# Editing a minibinder against a Nostoc VOC domain-containing protein

The target, a VOC domain-containing protein from Nostoc (possibly one domain of it): MVQTQTINRLKELQKVTDIRHINLIVRDIEVTWEFYQRVLGLVYKYHMTETKIVAAFNDYEFFLEEVRDWPGENPNFHIGLRTTPDKVYEWAEHLASLEVPLVCGNNPVAEVYALPNTGRVALYFRDPDGTMIEIYSPE

The starting design, an 83-residue minibinder: PSRAELLAERYEIFKEIRRVRRRLEAVERRERARNGSSGPSNSPAARAYRAELLVLFRQARAVARMLGLDITYVEQQIRRLSQ

Here is the predicted structure of the unmutated complex.
């Protein structure tokens, strides 16, 4: 049972709170930083330590943290980049030009896939540590 | 120097710190395996790597000051390496 005052307080907190970064655990930050800079155009901001880089995709931050005891892939984890249908195809051309292969992800094939009757379009690929990236359009 | 030049310098300094740190740790792993003890190695190679790290962290501090970045981590490392 959620009280009306609690719901209203959460809504007010949400209005002044944003999700503004993600921390990715990586095996080699030199490899992973090169990948994200080349493939997604991430902009270097600074090193937090010699094994942790902070970079930006627009206003959103990717923290790349190198660890010695890498825990392996999280097979159900992915990052979704929302865009328009035409831009999904443009991203696919860009990825192809860099020889970055697509993977299935939640699509039936390892290609750009348009869901029938919805206008939704999505593609999936992986970074060097197997982290899945989705680029998609809701319409 | 421009902000872009300072950021490039910071990137290269931290890349070198990572390289030297890995080499120091390799020396210390070999010494632990040989001696069975933990802690800093006193070998000439280990001393040289620690001296190198100290120089690099002092350079990183100078660049961080020019960029207006937090220096807490770099100052902690300088204190540790100066002991």
């Amino acid at each position: 049972m959620v009280q009306t005052q609690t719901i209203n307080r959460l809504k007010e907190l949400q209005k002044v709170t944003d999700i503004r970064h993600i921390n990715l655990i990586v095996r080699d930050i030199e490899v992973t930083w090169e990948f994200y800079q080349r493939v997604l155009g991430l902009v270097y901001k600074y090193h937090m330590t010699e094994t942790k880089i902070v970079a930006a995709f627009n206003d959103y931050e990717f923290f790349l943290e190198e660890v010695r005891d890498w825990p392996g892939e999280n097979p159900n984890f992915h990052i979704g980049l929302r865009t328009t249908p035409d831009k999904v195809y443009e991203w696919a051309e860009h990825l192809a030009s860099l020889e970055v292969p697509l993977v299935c992800g939640n699509n039936p094939v390892a290609e750009v896939y348009a869901l029938p009757n919805t206008g939704r379009v999505a593609l999936y690929f992986r970074d060097p540590d197997g982290t899945m990236i989705e680029i998609y359009s809701p319409e | 120097p421009s902000r872009a030049e300072l950021l490039a310098e910071r990137y290269e300094i931290f890349k070198e710190i990572r390289r030297v740190r890995r080499r120091l740790e390799a020396v210390e792993r070999r010494e632990r395996a040989r001696n069975g003890s933990s802690g800093p190695s006193n070998s000439p190679a280990a001393r040289a790597y620690r001296a190198e790290l100290l120089v690099l962290f002092r350079q990183a501090r100078a660049v961080a000051r020019m960029l207006g970045l937090d220096i807490t981590y770099v100052e902690q490392q300088i204190r540790r390496l100066s002991q």

The site has an aromatic patch, formed by target Trp33, Tyr44, Tyr46 and His47, and an acidic one, formed by Asp28, Glu30, Glu50 and Glu66. The binder lays helix 1 across both, while its Tyr73 reaches in from helix 3.

All structures and binding changes here are computational predictions, unconfirmed by measurement. Each mutant is made from, and compared with, the best design so far, called the incumbent.

## Mutant 1

Q: What does Leu7Phe/Phe14Leu/Tyr73Glu do, spread over helices 1 and 3?

A: It is predicted to weaken binding greatly, and no reliable pose emerges. In the incumbent, binder Leu7 rests on target Tyr44, Phe14 covers target His47, Thr49 and Glu50, and Tyr73 hydrogen-bonds to that glutamate. Shrinking residue 14 and bringing an acid near Glu50 could both hurt.

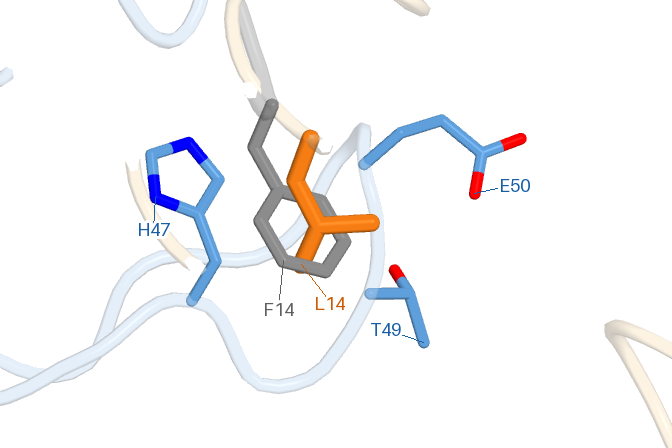
Phe14Leu, with the old side chain gray, the new one orange, and target His47, Thr49 and Glu50 blue. Throughout, dashed lines are the polar contacts of just the one model drawn; the description keeps to bonds found in a majority of the models.

## Mutant 2

Q: How does Leu7Thr/Tyr11Phe fare, early in helix 1?

A: Predicted affinity increases, making this the incumbent. Binder residue 7 still meets target Tyr44, and ring 11 still sits against target Trp33, Tyr44 and His47. Elsewhere, binder Arg22 no longer lies near the like-charged target Arg68. The aromatic patch may prefer a ring without a polar hydroxyl, though neither edit is tested alone.

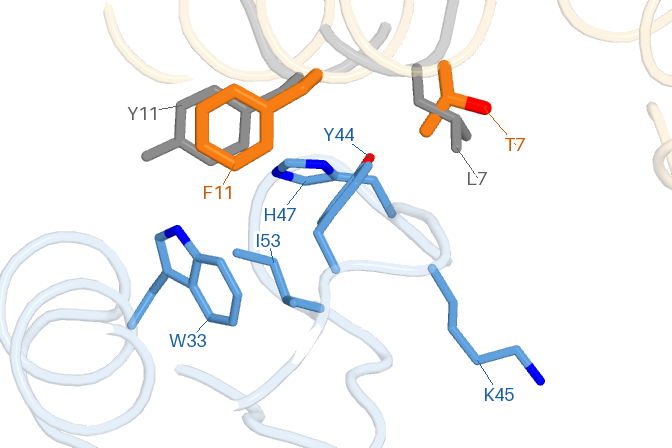
Leu7Thr/Tyr11Phe beside target Trp33, Tyr44, Lys45, His47 and Ile53.

## Mutant 3

Q: What follows from Phe14Trp/Arg18His/Tyr73Asp, in helices 1 and 3?

A: The mutant underperforms badly in silico and cannot be placed with confidence. It gives up binder Arg18, which forms salt bridges with target Asp28, Glu30 and Glu66. It also replaces the tyrosine bonded to target Glu50 with a short acid, which might repel it.

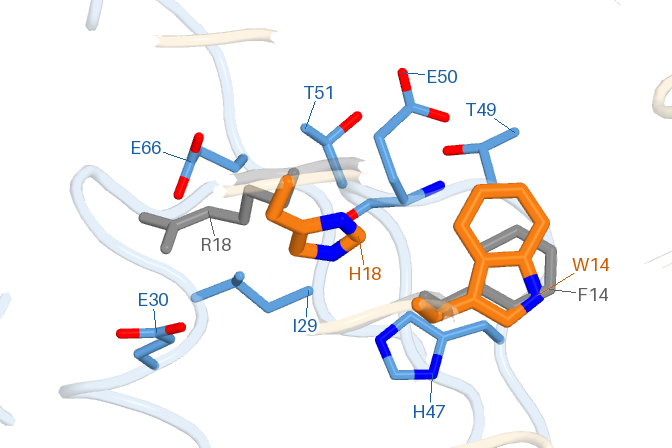
Phe14Trp/Arg18His laid onto the earlier pose, near target Glu30, His47, Glu50 and Glu66.

## Mutant 4

Q: And Arg10Asn/Phe14Trp/Arg18His, all within helix 1?

A: This set is predicted to strengthen binding and is carried forward. Binder Arg10's contacts with target Tyr46 and the His47 backbone give way to a hydrogen bond from Asn10 to target Tyr44, while binder Leu69 now meets Tyr46. Trp14 offers a larger ring to the same partners. His18 loses arginine's salt bridges but lies against target Ile29, Glu50 and Glu66, hydrogen-bonding to the last.

Mutant 3 shares two of these edits, so the contrast points to keeping Tyr73, gaining Asn10, or both.

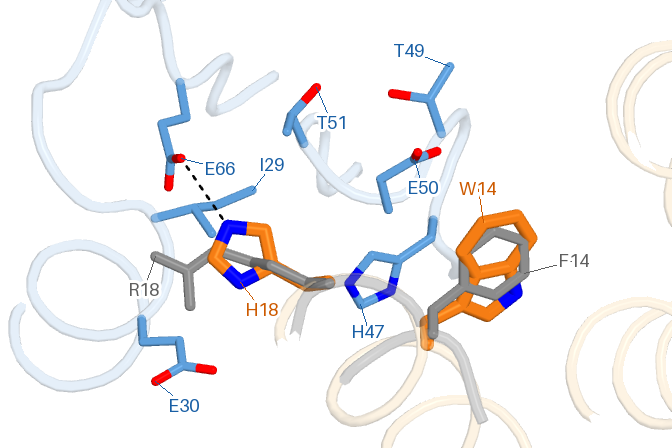
Phe14Trp/Arg18His among target Ile29, His47, Thr49, Glu50 and Glu66.

## Mutant 5

Q: What comes of Phe11Tyr/Arg19Glu/Leu69Phe, in helix 1 and a loop?

A: Predicted affinity decreases. Binder Tyr11 adds a hydrogen bond to target Trp33, Phe69 keeps the contact with target Tyr46, and residue 19 has no lasting partner either way. Binder His18, however, stops packing against target Glu66. An extra hydrogen bond need not improve the whole interface.

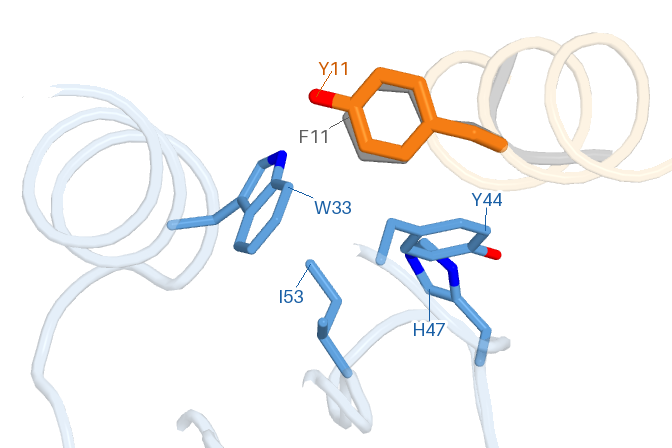
Phe11Tyr with target Trp33, Tyr44, His47 and Ile53.

## Mutant 6

Q: How does Trp14Phe/Ile17Met/Tyr73Arg compare, across helices 1 and 3?

A: It is predicted to be strongly deleterious. All three positions keep their partners, and binder Arg73 forms a salt bridge with target Glu50 in place of tyrosine's hydrogen bond. Meanwhile, binder His18 loses touch with Glu50. Close fit around this glutamate may matter more than matching its charge.

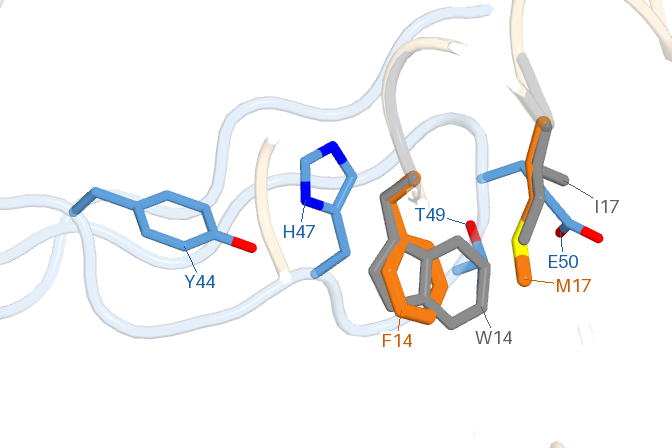
Trp14Phe/Ile17Met beside target Tyr44, His47, Thr49 and Glu50.

## Mutant 7

Q: What about Ala4Glu/Arg29Ala/Ser37Pro, in helix 1 and a loop?

A: The combination is predicted to be neutral, so the incumbent stays. Binder residues 4 and 37 have no stable target contact before or after. Ala29 removes a positive charge near target Arg68, but that repulsion appears to cost little.

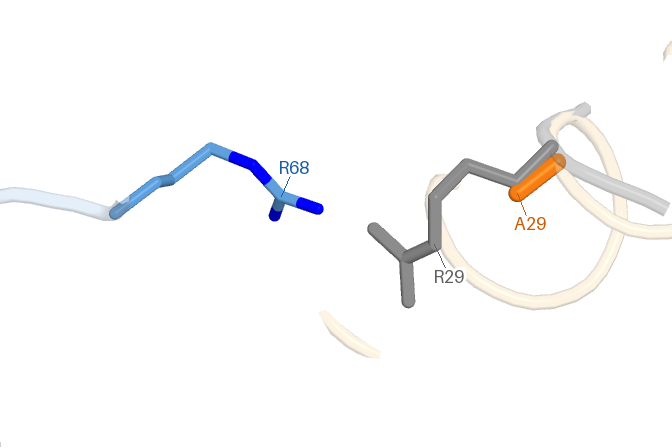
Arg29Ala and target Arg68.

## Mutant 8

Q: Where does Phe11Leu/Lys15Glu/Leu69Trp lead, again in helix 1 and a loop?

A: Predicted affinity decreases sharply, with no dependable pose. Leu11 removes the ring facing the aromatic patch, Glu15 puts an acid where lysine meets target Glu30, and Trp69 adds bulk where leucine meets target Tyr46. Any of these could contribute.

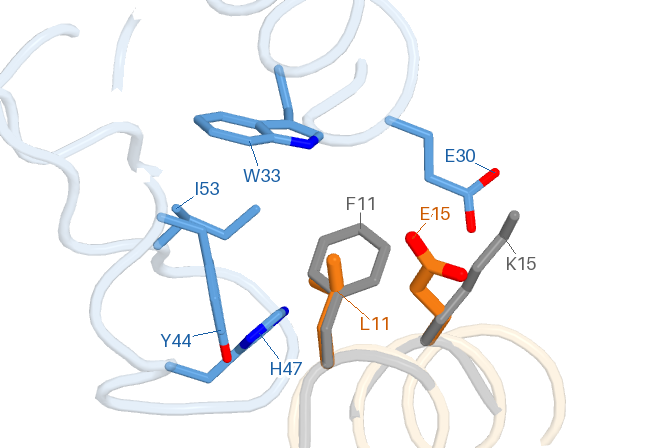
Phe11Leu/Lys15Glu laid onto the earlier pose, with target Glu30, Trp33, Tyr44 and His47.

## Mutant 9

Q: What happens with Phe11Tyr/Ile17Leu/Glu25Ala, along helix 1?

A: The edits are predicted to weaken binding greatly. The binder shifts, and its residues 11, 17 and 25 lose the aromatic patch, target Glu50 and a salt bridge to target Arg68, respectively. Since Tyr11 sits normally in earlier designs, the reshaped residue 17 or the missing bridge more plausibly explains the shift.

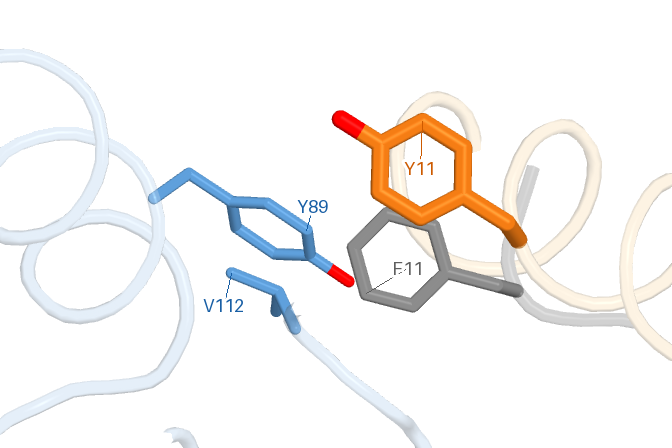
Phe11Tyr with target Tyr89 and Val112, the old binder laid onto the new pose.

## Mutant 10

Q: What is the effect of Phe11Ala/Arg19Leu/Tyr73Met, in helices 1 and 3?

A: It underperforms by a wide margin in silico, leaving the pose uncertain. Binder Arg19 has no steady partner to lose. Alanine, though, probably cannot cover the aromatic patch, and methionine lacks the hydroxyl that tyrosine offers target Glu50.

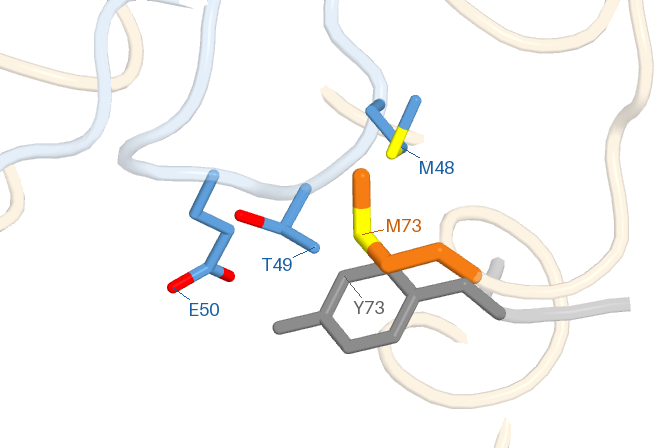
Tyr73Met beside target Met48, Thr49 and Glu50.

## Mutant 11

Q: How does Ile17Tyr/Arg22Asn/Tyr73Trp do, in the same helices?

A: A large decrease in affinity is predicted, without a trustworthy pose. In the incumbent, binder Ile17 and Tyr73 both touch target Glu50, while Arg22 has no regular partner. Two larger side chains may crowd that glutamate.

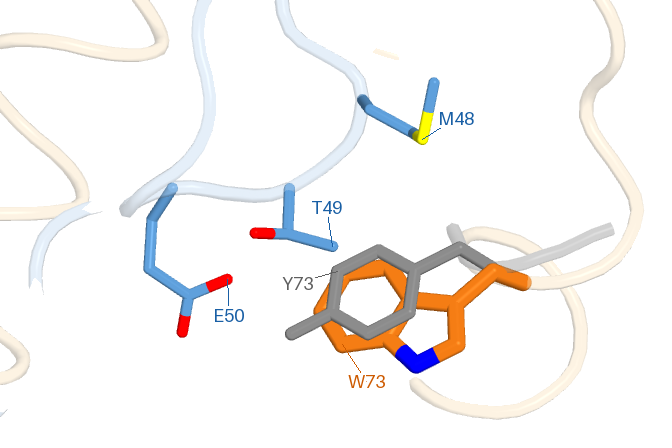
Tyr73Trp laid onto the earlier pose, by target Met48, Thr49 and Glu50.

## Mutant 12

Q: What does Lys15Gln/Tyr73Glu bring to helices 1 and 3?

A: The pair is predicted to be strongly deleterious. Where binder Lys15 rests on target Glu30, glutamine only grazes Glu30 and His47. Binder Glu73 still meets target Thr49 but trades the hydrogen bond to Glu50 for a nearby like charge. Repulsion is a likely contributor, consistent with mutants 1 and 3.

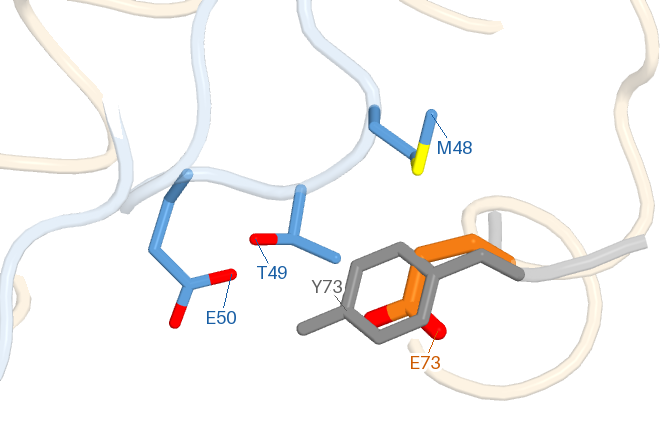
Tyr73Glu with target Met48, Thr49 and Glu50.

## Mutant 13

Q: What if helix 1 takes on the aromatic rings of Asn10Phe/Ile17Tyr/His18Phe?

A: Predicted affinity decreases steeply, and the binder sits differently. Its Phe10 meets target Tyr44 and His47, Phe18 lies along target His47 through Glu50, and residue 17 leaves Glu50. Phenylalanine cannot supply the hydrogen bonds of Asn10 and His18, which may help align the incumbent's helix.

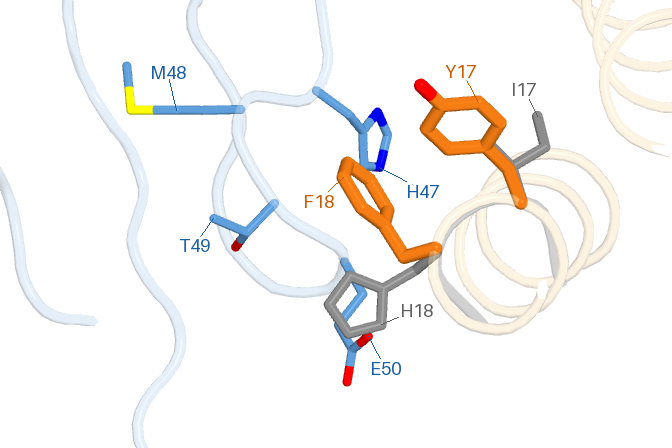
Ile17Tyr/His18Phe near target His47, Met48, Thr49 and Glu50, the old binder laid onto the new pose.

## Mutant 14

Q: What results from Thr7Ile/Arg29Gly, toward opposite ends of helix 1?

A: Binding is predicted to weaken greatly, and no convincing pose appears. The old contacts hardly explain this: both leucine and threonine fit against target Tyr44, and mutant 7 tolerates losing binder Arg29. Glycine might destabilize the helix, or isoleucine's shape might fit poorly.

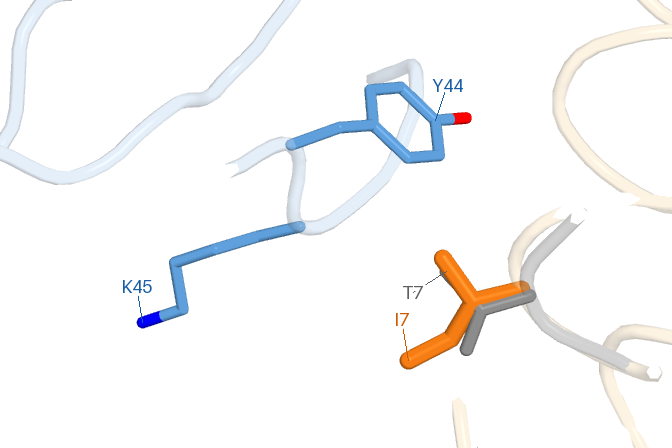
Thr7Ile laid onto the earlier pose, beside target Tyr44 and Lys45.

## Mutant 15

Q: How does Ala64Gln/Ile71Thr/Val74Ala fare, in helices 2 and 3?

A: It outperforms the incumbent in silico and replaces it. None of the old side chains steadily touches the target, and among the new ones only Gln64 brushes target His47. These contacts do not explain the gain; altered packing between the binder's helices is one possibility.

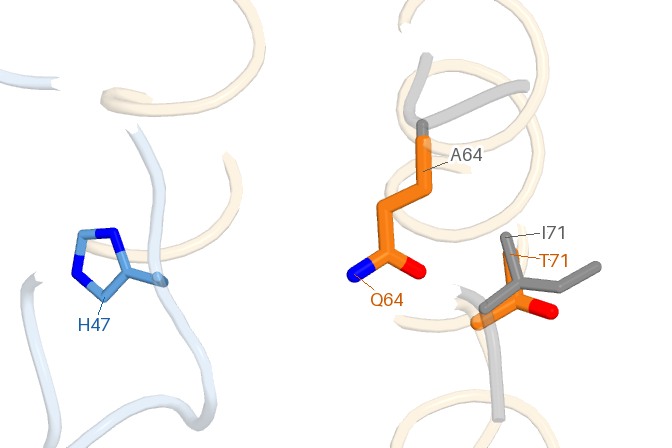
Ala64Gln/Ile71Thr with target His47.

## Mutant 16

Q: What does Lys15His/Arg19Leu/Arg21Tyr do, midway along helix 1?

A: It is predicted to be strongly deleterious, with no reliable placement. In this incumbent, binder Lys15 grazes target Glu30, Arg19 now forms a salt bridge with it, and Arg21 pairs with target Glu50. Removing these positive charges plausibly costs attraction to the acidic patch.

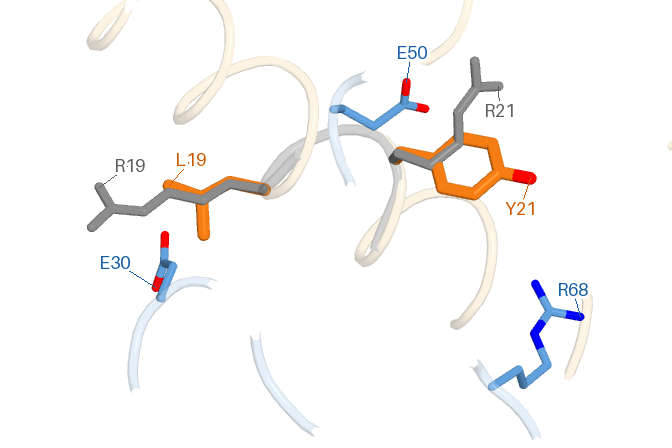
Arg19Leu/Arg21Tyr laid onto the earlier pose, with target Glu30, Glu50 and Arg68.

## What the target wants

The best design overall is mutant 15: PSRAELTAENFEIWKEIHRVRRRLEAVERRERARNGSSGPSNSPAARAYRAELLVLFRQARAVQRMLGLDTTYAEQQIRRLSQ

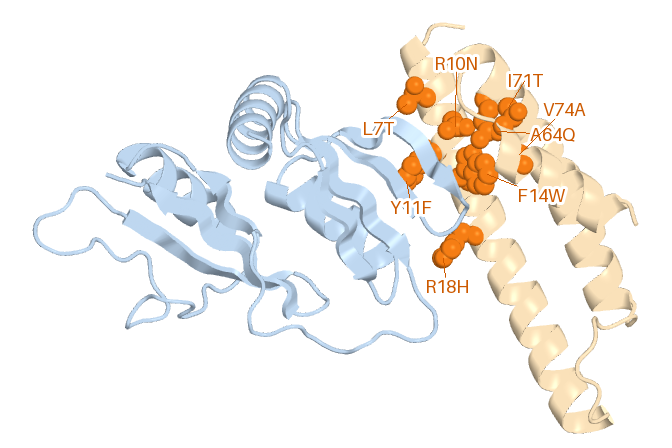
The final complex, with the target pale blue, the binder pale orange and side chains that differ from the start as orange spheres.

This design carries Leu7Thr/Arg10Asn/Tyr11Phe/Phe14Trp/Arg18His/Ala64Gln/Ile71Thr/Val74Ala. It far outperforms the start in silico, with a confidently modelled interface. Because edits always come in groups, preferences at single positions remain inferences.

At the aromatic patch, the predictions favor binder Phe11 against target Trp33, Tyr44 and His47, small polar Thr7 and Asn10 beside target Tyr44, and Leu69 on target Tyr46. Around target Glu50, they favor the binder's broad Trp14 ring, compact Ile17, a His18 that hydrogen-bonds to target Glu66, and Tyr73 with both ring and hydroxyl. Every mutant replacing that tyrosine underperforms badly in silico.

Complementary charges complete the modelled interface: binder Arg19 with target Glu30, Arg21 with target Glu50, Arg22 with target Asp28 and Glu66, and Glu25 with target Arg68. The predictions argue against acids at binder position 73, losing the ring at 11, bulky rings at 17, and stripping positive charge from the middle of helix 1.